# Mutating a nanobody against a DUF6036 protein

The target is a DUF6036 domain-containing protein from Actinomycetota. Its binding site spans a helical surface, nearby loops and a β-strand.

Target sequence: MSDGRDLTLSREQIIALLSELGRELDARGVRAQLFVVGGAAMALAYNMRRTTADVDGVFEPKAVVYEAARRVAARHSGLADDWLNDGVKGLLPPGNDREAKVILDVPGVTVSVPSPRYLLALKVQAARIDRDQDDIMFLAREAGAETADDVLAIAEQVIGSSRLLPKAQFLVQEMFAEPGHGGDGRDR

Starting nanobody: QVQLVESGGGMVQPGGSLRLSCAASGFTFNIVAMSWVRRAPGKGPEWVSTIAGDGRLTSYADSVKGRFTISRDNAKNTLYLQMNSLKPEDTALYYCTALIFYEESGIIRVRTYWGQGTQVTVSS

The predicted pose of the binder on its target:
Amino acid sequence: MSDGRDLTLSREQIIALLSELGRELDARGVRAQLFVVGGAAMALAYNMRRTTADVDGVFEPKAVVYEAARRVAARHSGLADDWLNDGVKGLLPPGNDREAKVILDVPGVTVSVPSPRYLLALKVQAARIDRDQDDIMFLAREAGAETADDVLAIAEQVIGSSRLLPKAQFLVQEMFAEPGHGGDGRDR
Amino acid sequence: QVQLVESGGGMVQPGGSLRLSCAASGFTFNIVAMSWVRRAPGKGPEWVSTIAGDGRLTSYADSVKGRFTISRDNAKNTLYLQMNSLKPEDTALYYCTALIFYEESGIIRVRTYWGQGTQVTVSS
């Protein structure tokens, strides 16, 4: 989570900023690959009405993308210099999401988002159930998971046993233990 | 179809002000990022300013920052550019543009639509 307390970005604003980033990179003869996760991935992949404070992911070439992103931020009043960042890199499992899909393809930038299974696993790993409960329930449905055991099996397959801590396991089991406790997707 | 019609250009002395308007139709205006782009004599297009569909995020080229203000009225489907402290180097044909998203095989792509432009001339 970035430090942008009141500024959040809609799906349309994220697409416009990534397109502007692409024009910066294209003018330099660079084509970058972005793998976007978190709230921005939810907004891009599922056209959800949620906003997000920043665009988290991993990207190549890292240095030139960061420089271009700062040039974009300098032109936008109220946009943090690190609106695009790789702060989540240490939380990502080794290896690629083989089911990741390209969601945006503009000059200078190709953007991929994770599969529902991969996003679900990352949400579970974060163990912020009271903040992400609606997302977890939605992604479970998208991934074909019907029970807590289904969700935990997916998370283990993606992030591994060592990253799936007991707190996350307990909270997921609690979420599925009571009908309606996780809400119908309208809460929060 | 998509139509963008600019107006409000004219001749003005250095230090003067003008307000450009762009009437938009043929698309859902309030979700589309809008921009002003200018073309000075003998030069290629130069991006001036962009405003998000909801009006909350704006951006400006360094050359106009502090002098120009972009705004929109989503009830009237109209984009504006308030130009203050005009300089001779601001002389250009000013275009209204719309950045319209569409999906092709599950991939979001963008297309930019352009108006015909309105002339701004700053001279003594």

All structures and outcomes here are computed, and none has been checked by experiment. Residues are numbered sequentially along each chain, without an antibody numbering scheme.

The starting design is the first baseline, and a mutant replaces the baseline only if predicted binding improves. The nanobody's CDR2 meets target Gln13, Leu17, Arg75 and His76, with support from framework residues Trp47 and Tyr60. Its CDR3 covers target Glu12, Ile15 and Ala16 on a helix, then follows the target strand from Ile103 to Val106.

## T58I + I100V

T58I + I100V is predicted to be neutral. In CDR2, Thr58 only grazes the target, whereas Ile58 forms a backbone hydrogen bond with target Ser77. CDR3 position 100 makes no lasting contact in either form, and binder Arg109 loses its salt bridge to target Asp105. Neither mutation is kept.

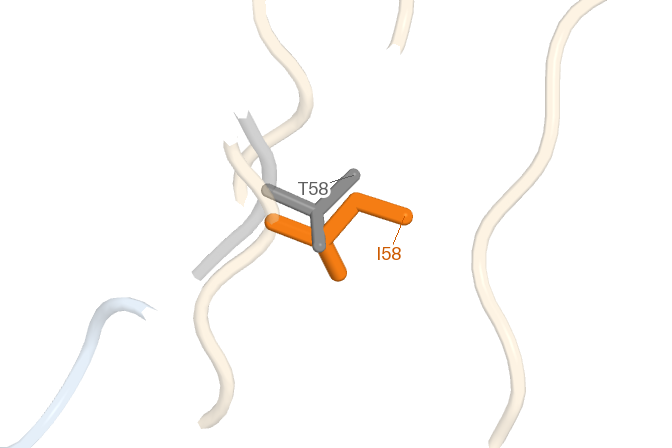
T58I is shown with the old side chain gray and the new one orange; target residues, blue in close-ups, are too distant to appear here. Here and below, any dashes link polar atoms that lie close in one sampled model; some don't hold up in repeat predictions, and the text doesn't count them.

## S59Y + I108L

With S59Y + I108L, predicted binding is much weaker. In the baseline, CDR2 Ser59 rests against target Arg75 and His76. CDR3 Ile108 nestles among target Ile15, Ile103 and Leu104 while pairing its backbone with target Ile103 and Asp105. The mutant cannot be placed reliably, and neither mutation can be singled out as the cause. Both are dropped.

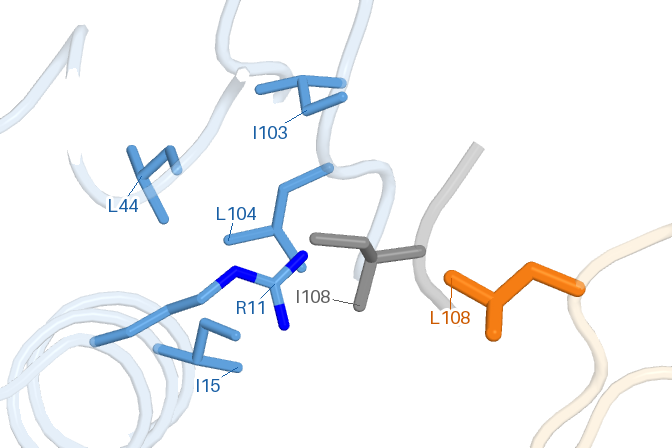
I108L is overlaid on the baseline pose, beside target Ile15, Ile103 and Leu104.

## L99M

L99M leaves predicted binding about the same. Methionine touches target Ala16 just as leucine does at this CDR3 position, and binder Phe101 also gains contact with that alanine. One nonpolar chain appears to stand in for the other, and the baseline stays.

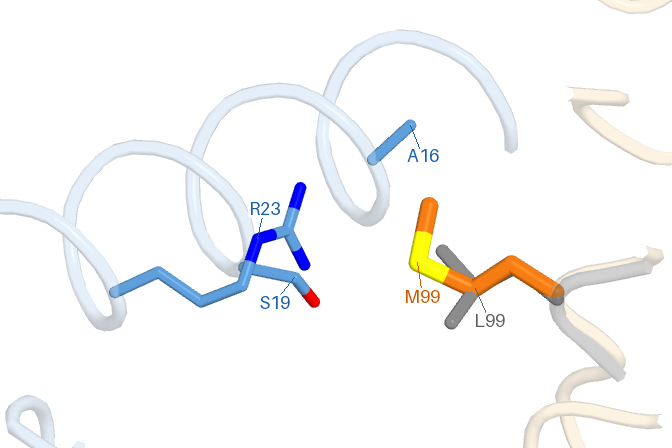
L99M is shown with target Ala16, Ser19 and Arg23.

## I108F

I108F is computed to be highly unfavorable and is discarded. No dependable pose emerges to replace the one in which binder Ile108 bridges the target helix and strand. A plausible inference is that the space among target Ile15, Ile103 and Leu104 accepts a branched aliphatic group more readily than a broad, rigid ring.

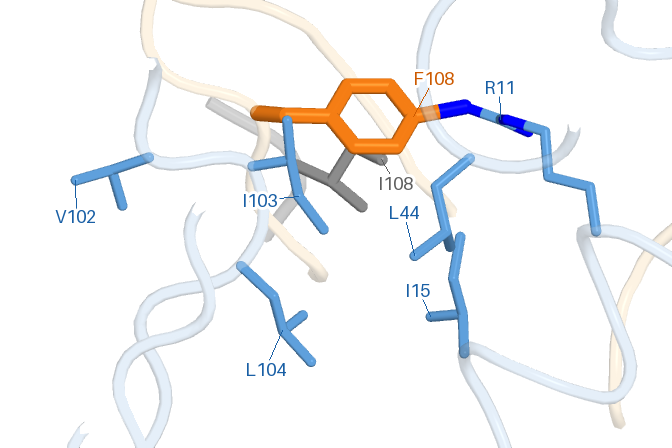
I108F is shown with target residues including Ile15, Leu44, Ile103 and Leu104.

## R56K + G106F

R56K + G106F is expected to make little difference. CDR2 Arg56 skims the target loop from Asp6 to Thr8, while lysine holds no persistent contact. In CDR3, Phe106 reaches target Lys101, replacing glycine's faint contact with target Val102 and Ile103. Binder Arg109 again loses its salt bridge, and the baseline is unchanged.

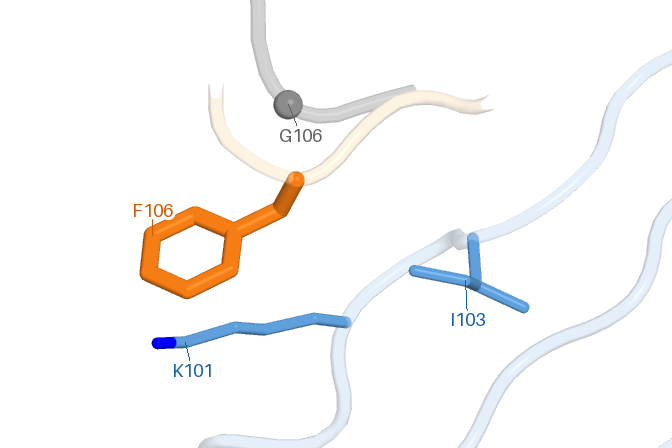
G106F is shown with target Lys101 and Ile103.

## L99A + I108L

L99A + I108L is predicted to weaken binding and is not kept. Alanine shortens the side chain that meets target Ala16, and leucine moves the branch point of the one that meets target Ile15 and the strand. The pose is too uncertain to give new contacts. Both mutants containing I108L so far fare poorly, which casts suspicion on it without isolating its effect.

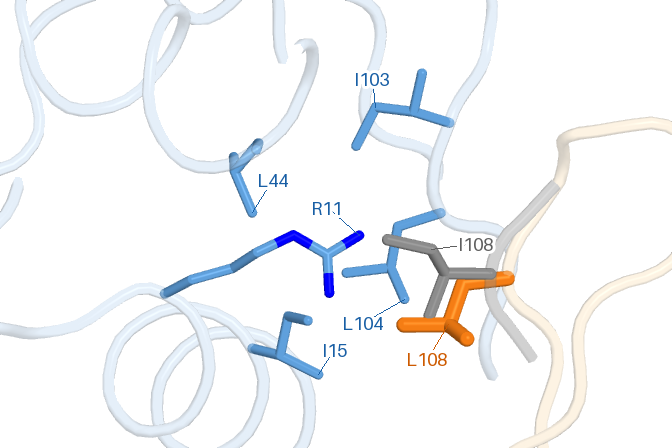
I108L is shown with target Arg11, Ile15, Leu44, Ile103 and Leu104.

## F101G

F101G is predicted to be beneficial. CDR3 Phe101 lies against target Glu12 and Ile15, whereas glycine makes no stable contact, so the contacts alone do not explain the gain. Perhaps the ring crowds the helix or holds the loop in an awkward shape. This mutant becomes the baseline.

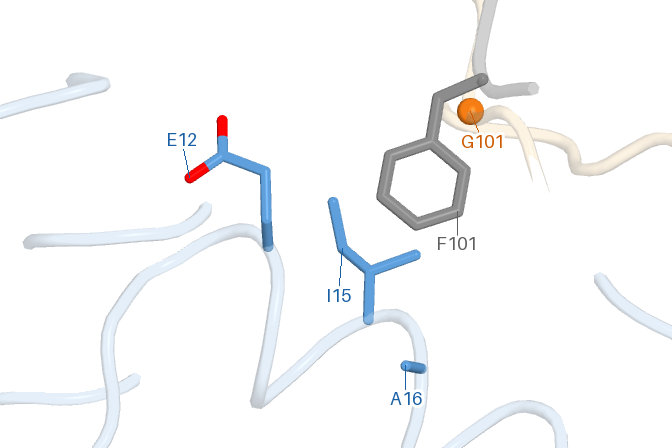
F101G is shown with target Glu12, Ile15 and Ala16.

## A52L + L99E

A52L + L99E is predicted to strengthen binding. In CDR2, Leu52 retains alanine's contact with target Gln13 and extends to the nonpolar target Leu17. In CDR3, Glu99 trades leucine's contact with target Ala16 for a hydrogen bond to target Ser19 and a salt bridge to target Arg23. Each side chain suits its surroundings, but their contributions cannot be separated. Both mutations join F101G in the baseline.

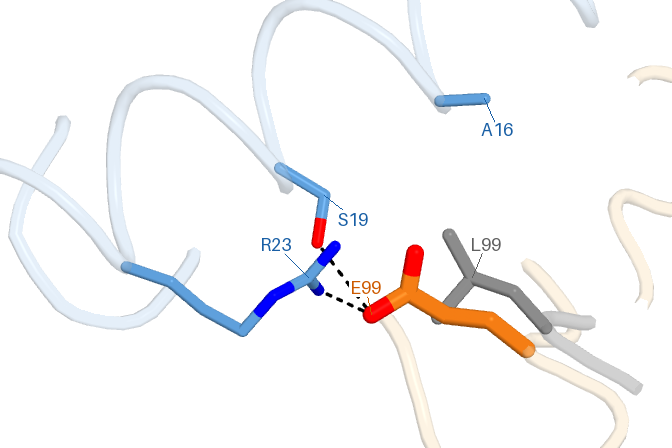
L99E is shown with target Ala16, Ser19 and Arg23.

## V110F

V110F is expected to hurt binding severely. CDR3 Val110 sits against target Val106 in the baseline, but the mutant has no trustworthy placement on the target. The ring may be too large to fit where CDR3 runs along the strand. Valine stays.

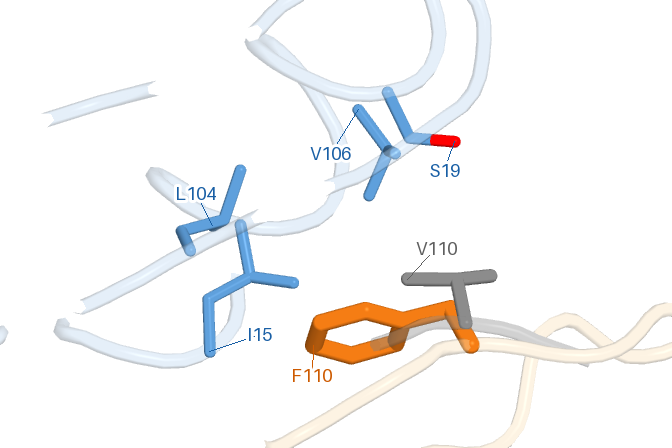
V110F is overlaid on the baseline pose, beside target Ile15, Ser19, Leu104 and Val106.

## G101P

G101P is computed to be favorable. Proline makes a contact with target Ile15 that glycine lacks, although binder Glu99 loses its hydrogen bond to target Ser19. The compact ring may supply nonpolar contact without phenylalanine's bulk, and it may also stiffen CDR3 in a useful conformation. Pro101 enters the baseline alongside Leu52 and Glu99.

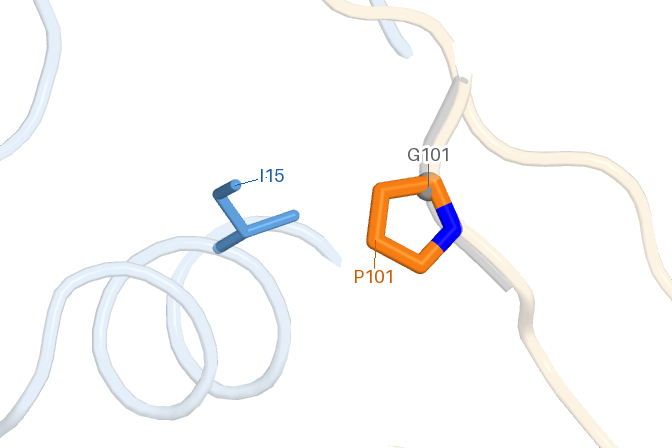
G101P is shown with target Ile15.

## S59Y

S59Y alone is predicted to be deleterious. Serine touches both Arg75 and His76 of the target, while tyrosine keeps only Arg75, and binder Trp47 loses its own contact with that arginine. The larger side chain probably disturbs a close fit shared by CDR2 and the framework, and serine is retained.

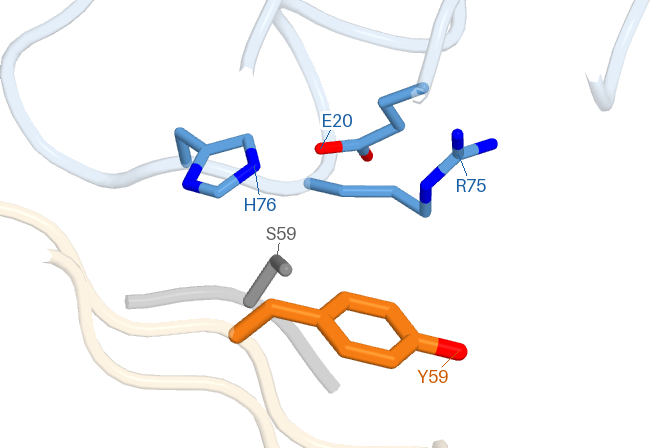
S59Y is shown with target Glu20, Arg75 and His76.

## L52R

With L52R, predicted binding is far weaker. Arginine still meets target Gln13 but no longer target Leu17. Across CDR2, Asp54 loses its hydrogen bond to target Gln13, Leu57 parts from target Leu79, and Ser59 leaves target His76 while gaining a hydrogen bond to the backbone of target Arg75. A long, charged chain on this partly nonpolar patch seems to unsettle the whole loop. Leucine stays.

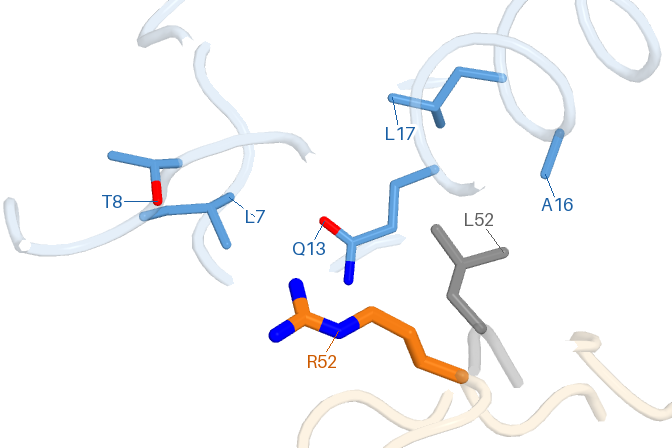
L52R is shown with target Leu7, Thr8, Gln13, Ala16 and Leu17.

## G106D + I108Y

G106D + I108Y is predicted to be strongly deleterious and is discarded. Binder Asp106, like glycine, only brushes the target strand. Tyr108 preserves the binder's backbone pairing and contacts with that strand, but exchanges target Ile15 for packing and a hydrogen bond with target Arg11. Binder Glu103 loses the salt bridge it makes to that arginine in the baseline, and binder Leu57 loses target Leu79. Together with I108F, this suggests a poor fit for aromatic rings, though G106D may contribute.

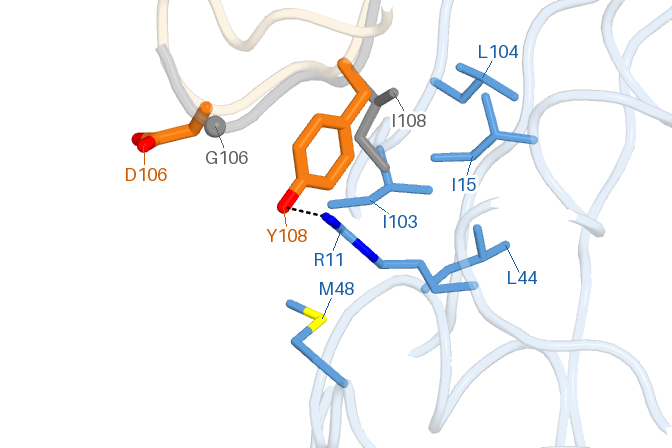
G106D + I108Y is shown with target residues including Arg11, Ile15, Ile103 and Leu104.

## P101F

P101F is expected to hurt binding. The restored phenylalanine touches target Ile15, Ala16 and Ser19, where proline touches only Ile15, but binder Leu57 separates from target Leu79. As F101G also suggests, bulk here may compromise the overall fit even while adding local contact. Proline remains in the baseline.

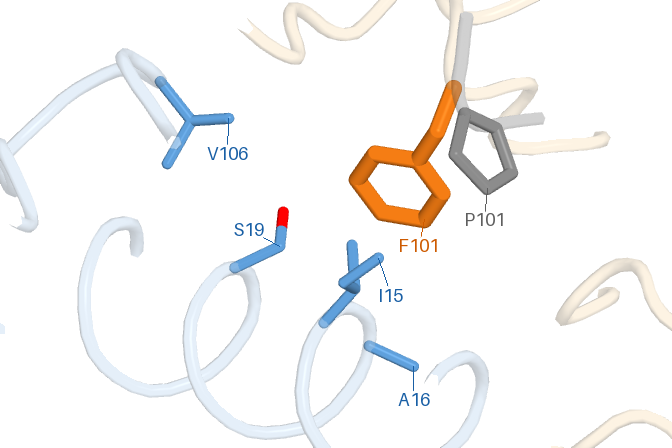
P101F is shown with target Ile15, Ala16, Ser19 and Val106.

## A33F + E103Q

A33F + E103Q is computed to be very unfavorable. In CDR1, Phe33 presses against target Ala16, which the original alanine scarcely reaches. In CDR3, uncharged Gln103 gives up the salt bridge to target Arg11 and keeps only a glancing contact. Crowding at the helix, the missing charge pair or both could be responsible. Neither mutation is kept.

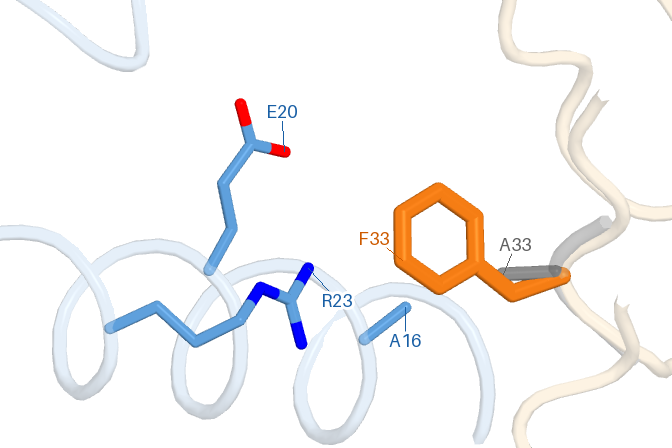
A33F is shown with target Ala16, Glu20 and Arg23.

## I107M + R109E

I107M + R109E is predicted to weaken binding. CDR3 Ile107 lies across target Val102, Leu104 and Asp105, whereas methionine meets only Val102. Binder Glu109 loses arginine's packing and salt bridge with target Asp105, and binder Ile108 loses its backbone hydrogen bond to the same residue. Repulsion between the two acids may loosen the strand pairing, but so may the reduced packing. The baseline stands.

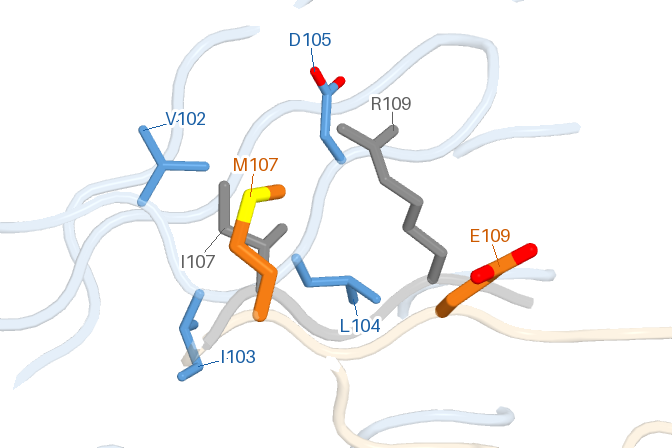
I107M + R109E is shown with target Val102, Ile103, Leu104 and Asp105.

## R109H

R109H is predicted to be neutral and is not adopted. Histidine still rests against target Asp105, replacing arginine's salt bridge with a hydrogen bond to that residue's backbone. The charge pair therefore appears dispensable, at least when other contacts compensate.

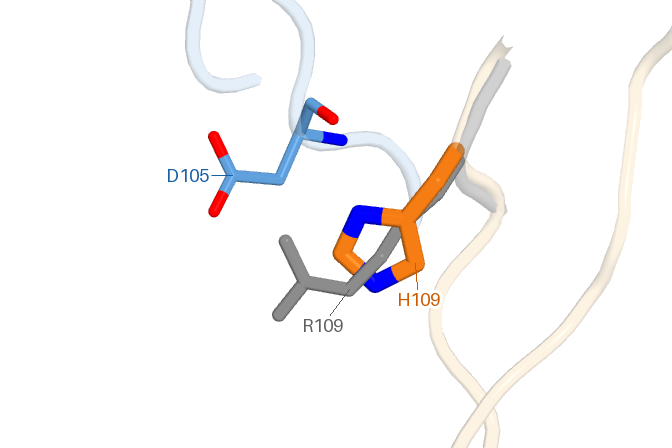
R109H is shown with target Asp105.

## The final design

The best design is A52L + L99E + F101P, with the proline reached by way of glycine. Its predicted binding is much stronger than that of the starting nanobody, and its interface is modelled with confidence.

Final sequence: QVQLVESGGGMVQPGGSLRLSCAASGFTFNIVAMSWVRRAPGKGPEWVSTILGDGRLTSYADSVKGRFTISRDNAKNTLYLQMNSLKPEDTALYYCTAEIPYEESGIIRVRTYWGQGTQVTVSS

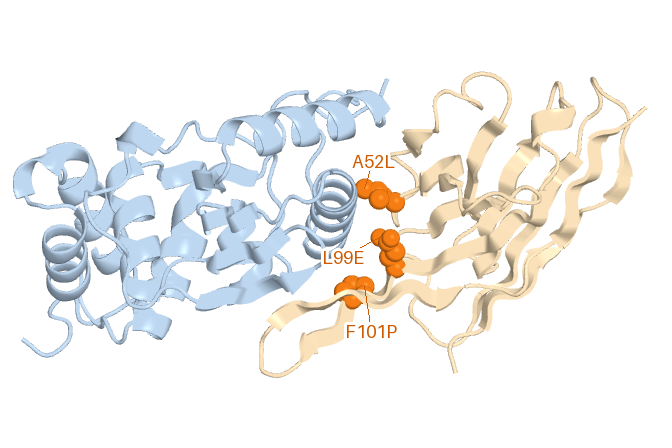
The final complex shows the target in pale blue and the binder in pale orange, with the side chains of A52L + L99E + F101P as orange spheres.

## What this target wants from a binder

The predictions favor a CDR3 that pairs with the target strand and covers it with branched aliphatic side chains. Binder Ile108 is central, joining backbone hydrogen bonds to nonpolar contact with both strand and helix, and binder Ile107 and Val110 extend that surface. Binder position 109 accepts arginine or histidine opposite target Asp105.

Along the helix, the predictions favor a compact residue at binder position 101, with proline the best of those tried. The preferred design also sets binder Glu99 and Glu103 opposite target Arg23 and Arg11, respectively, although neither acid is tested alone. In CDR2, it uses nonpolar Leu52 against target Leu17, Asp54 to hydrogen-bond with target Gln13, Leu57 against the target loops, and small Ser59 beside target Arg75 and His76.

The predictions argue against aromatic rings at binder positions 59, 101, 108 and 110, and against arginine at 52. An acid at binder position 109 is also suspect, though that evidence comes from a double mutant. Extra local contact is no guarantee of stronger predicted binding, especially when it comes at the expense of contacts elsewhere.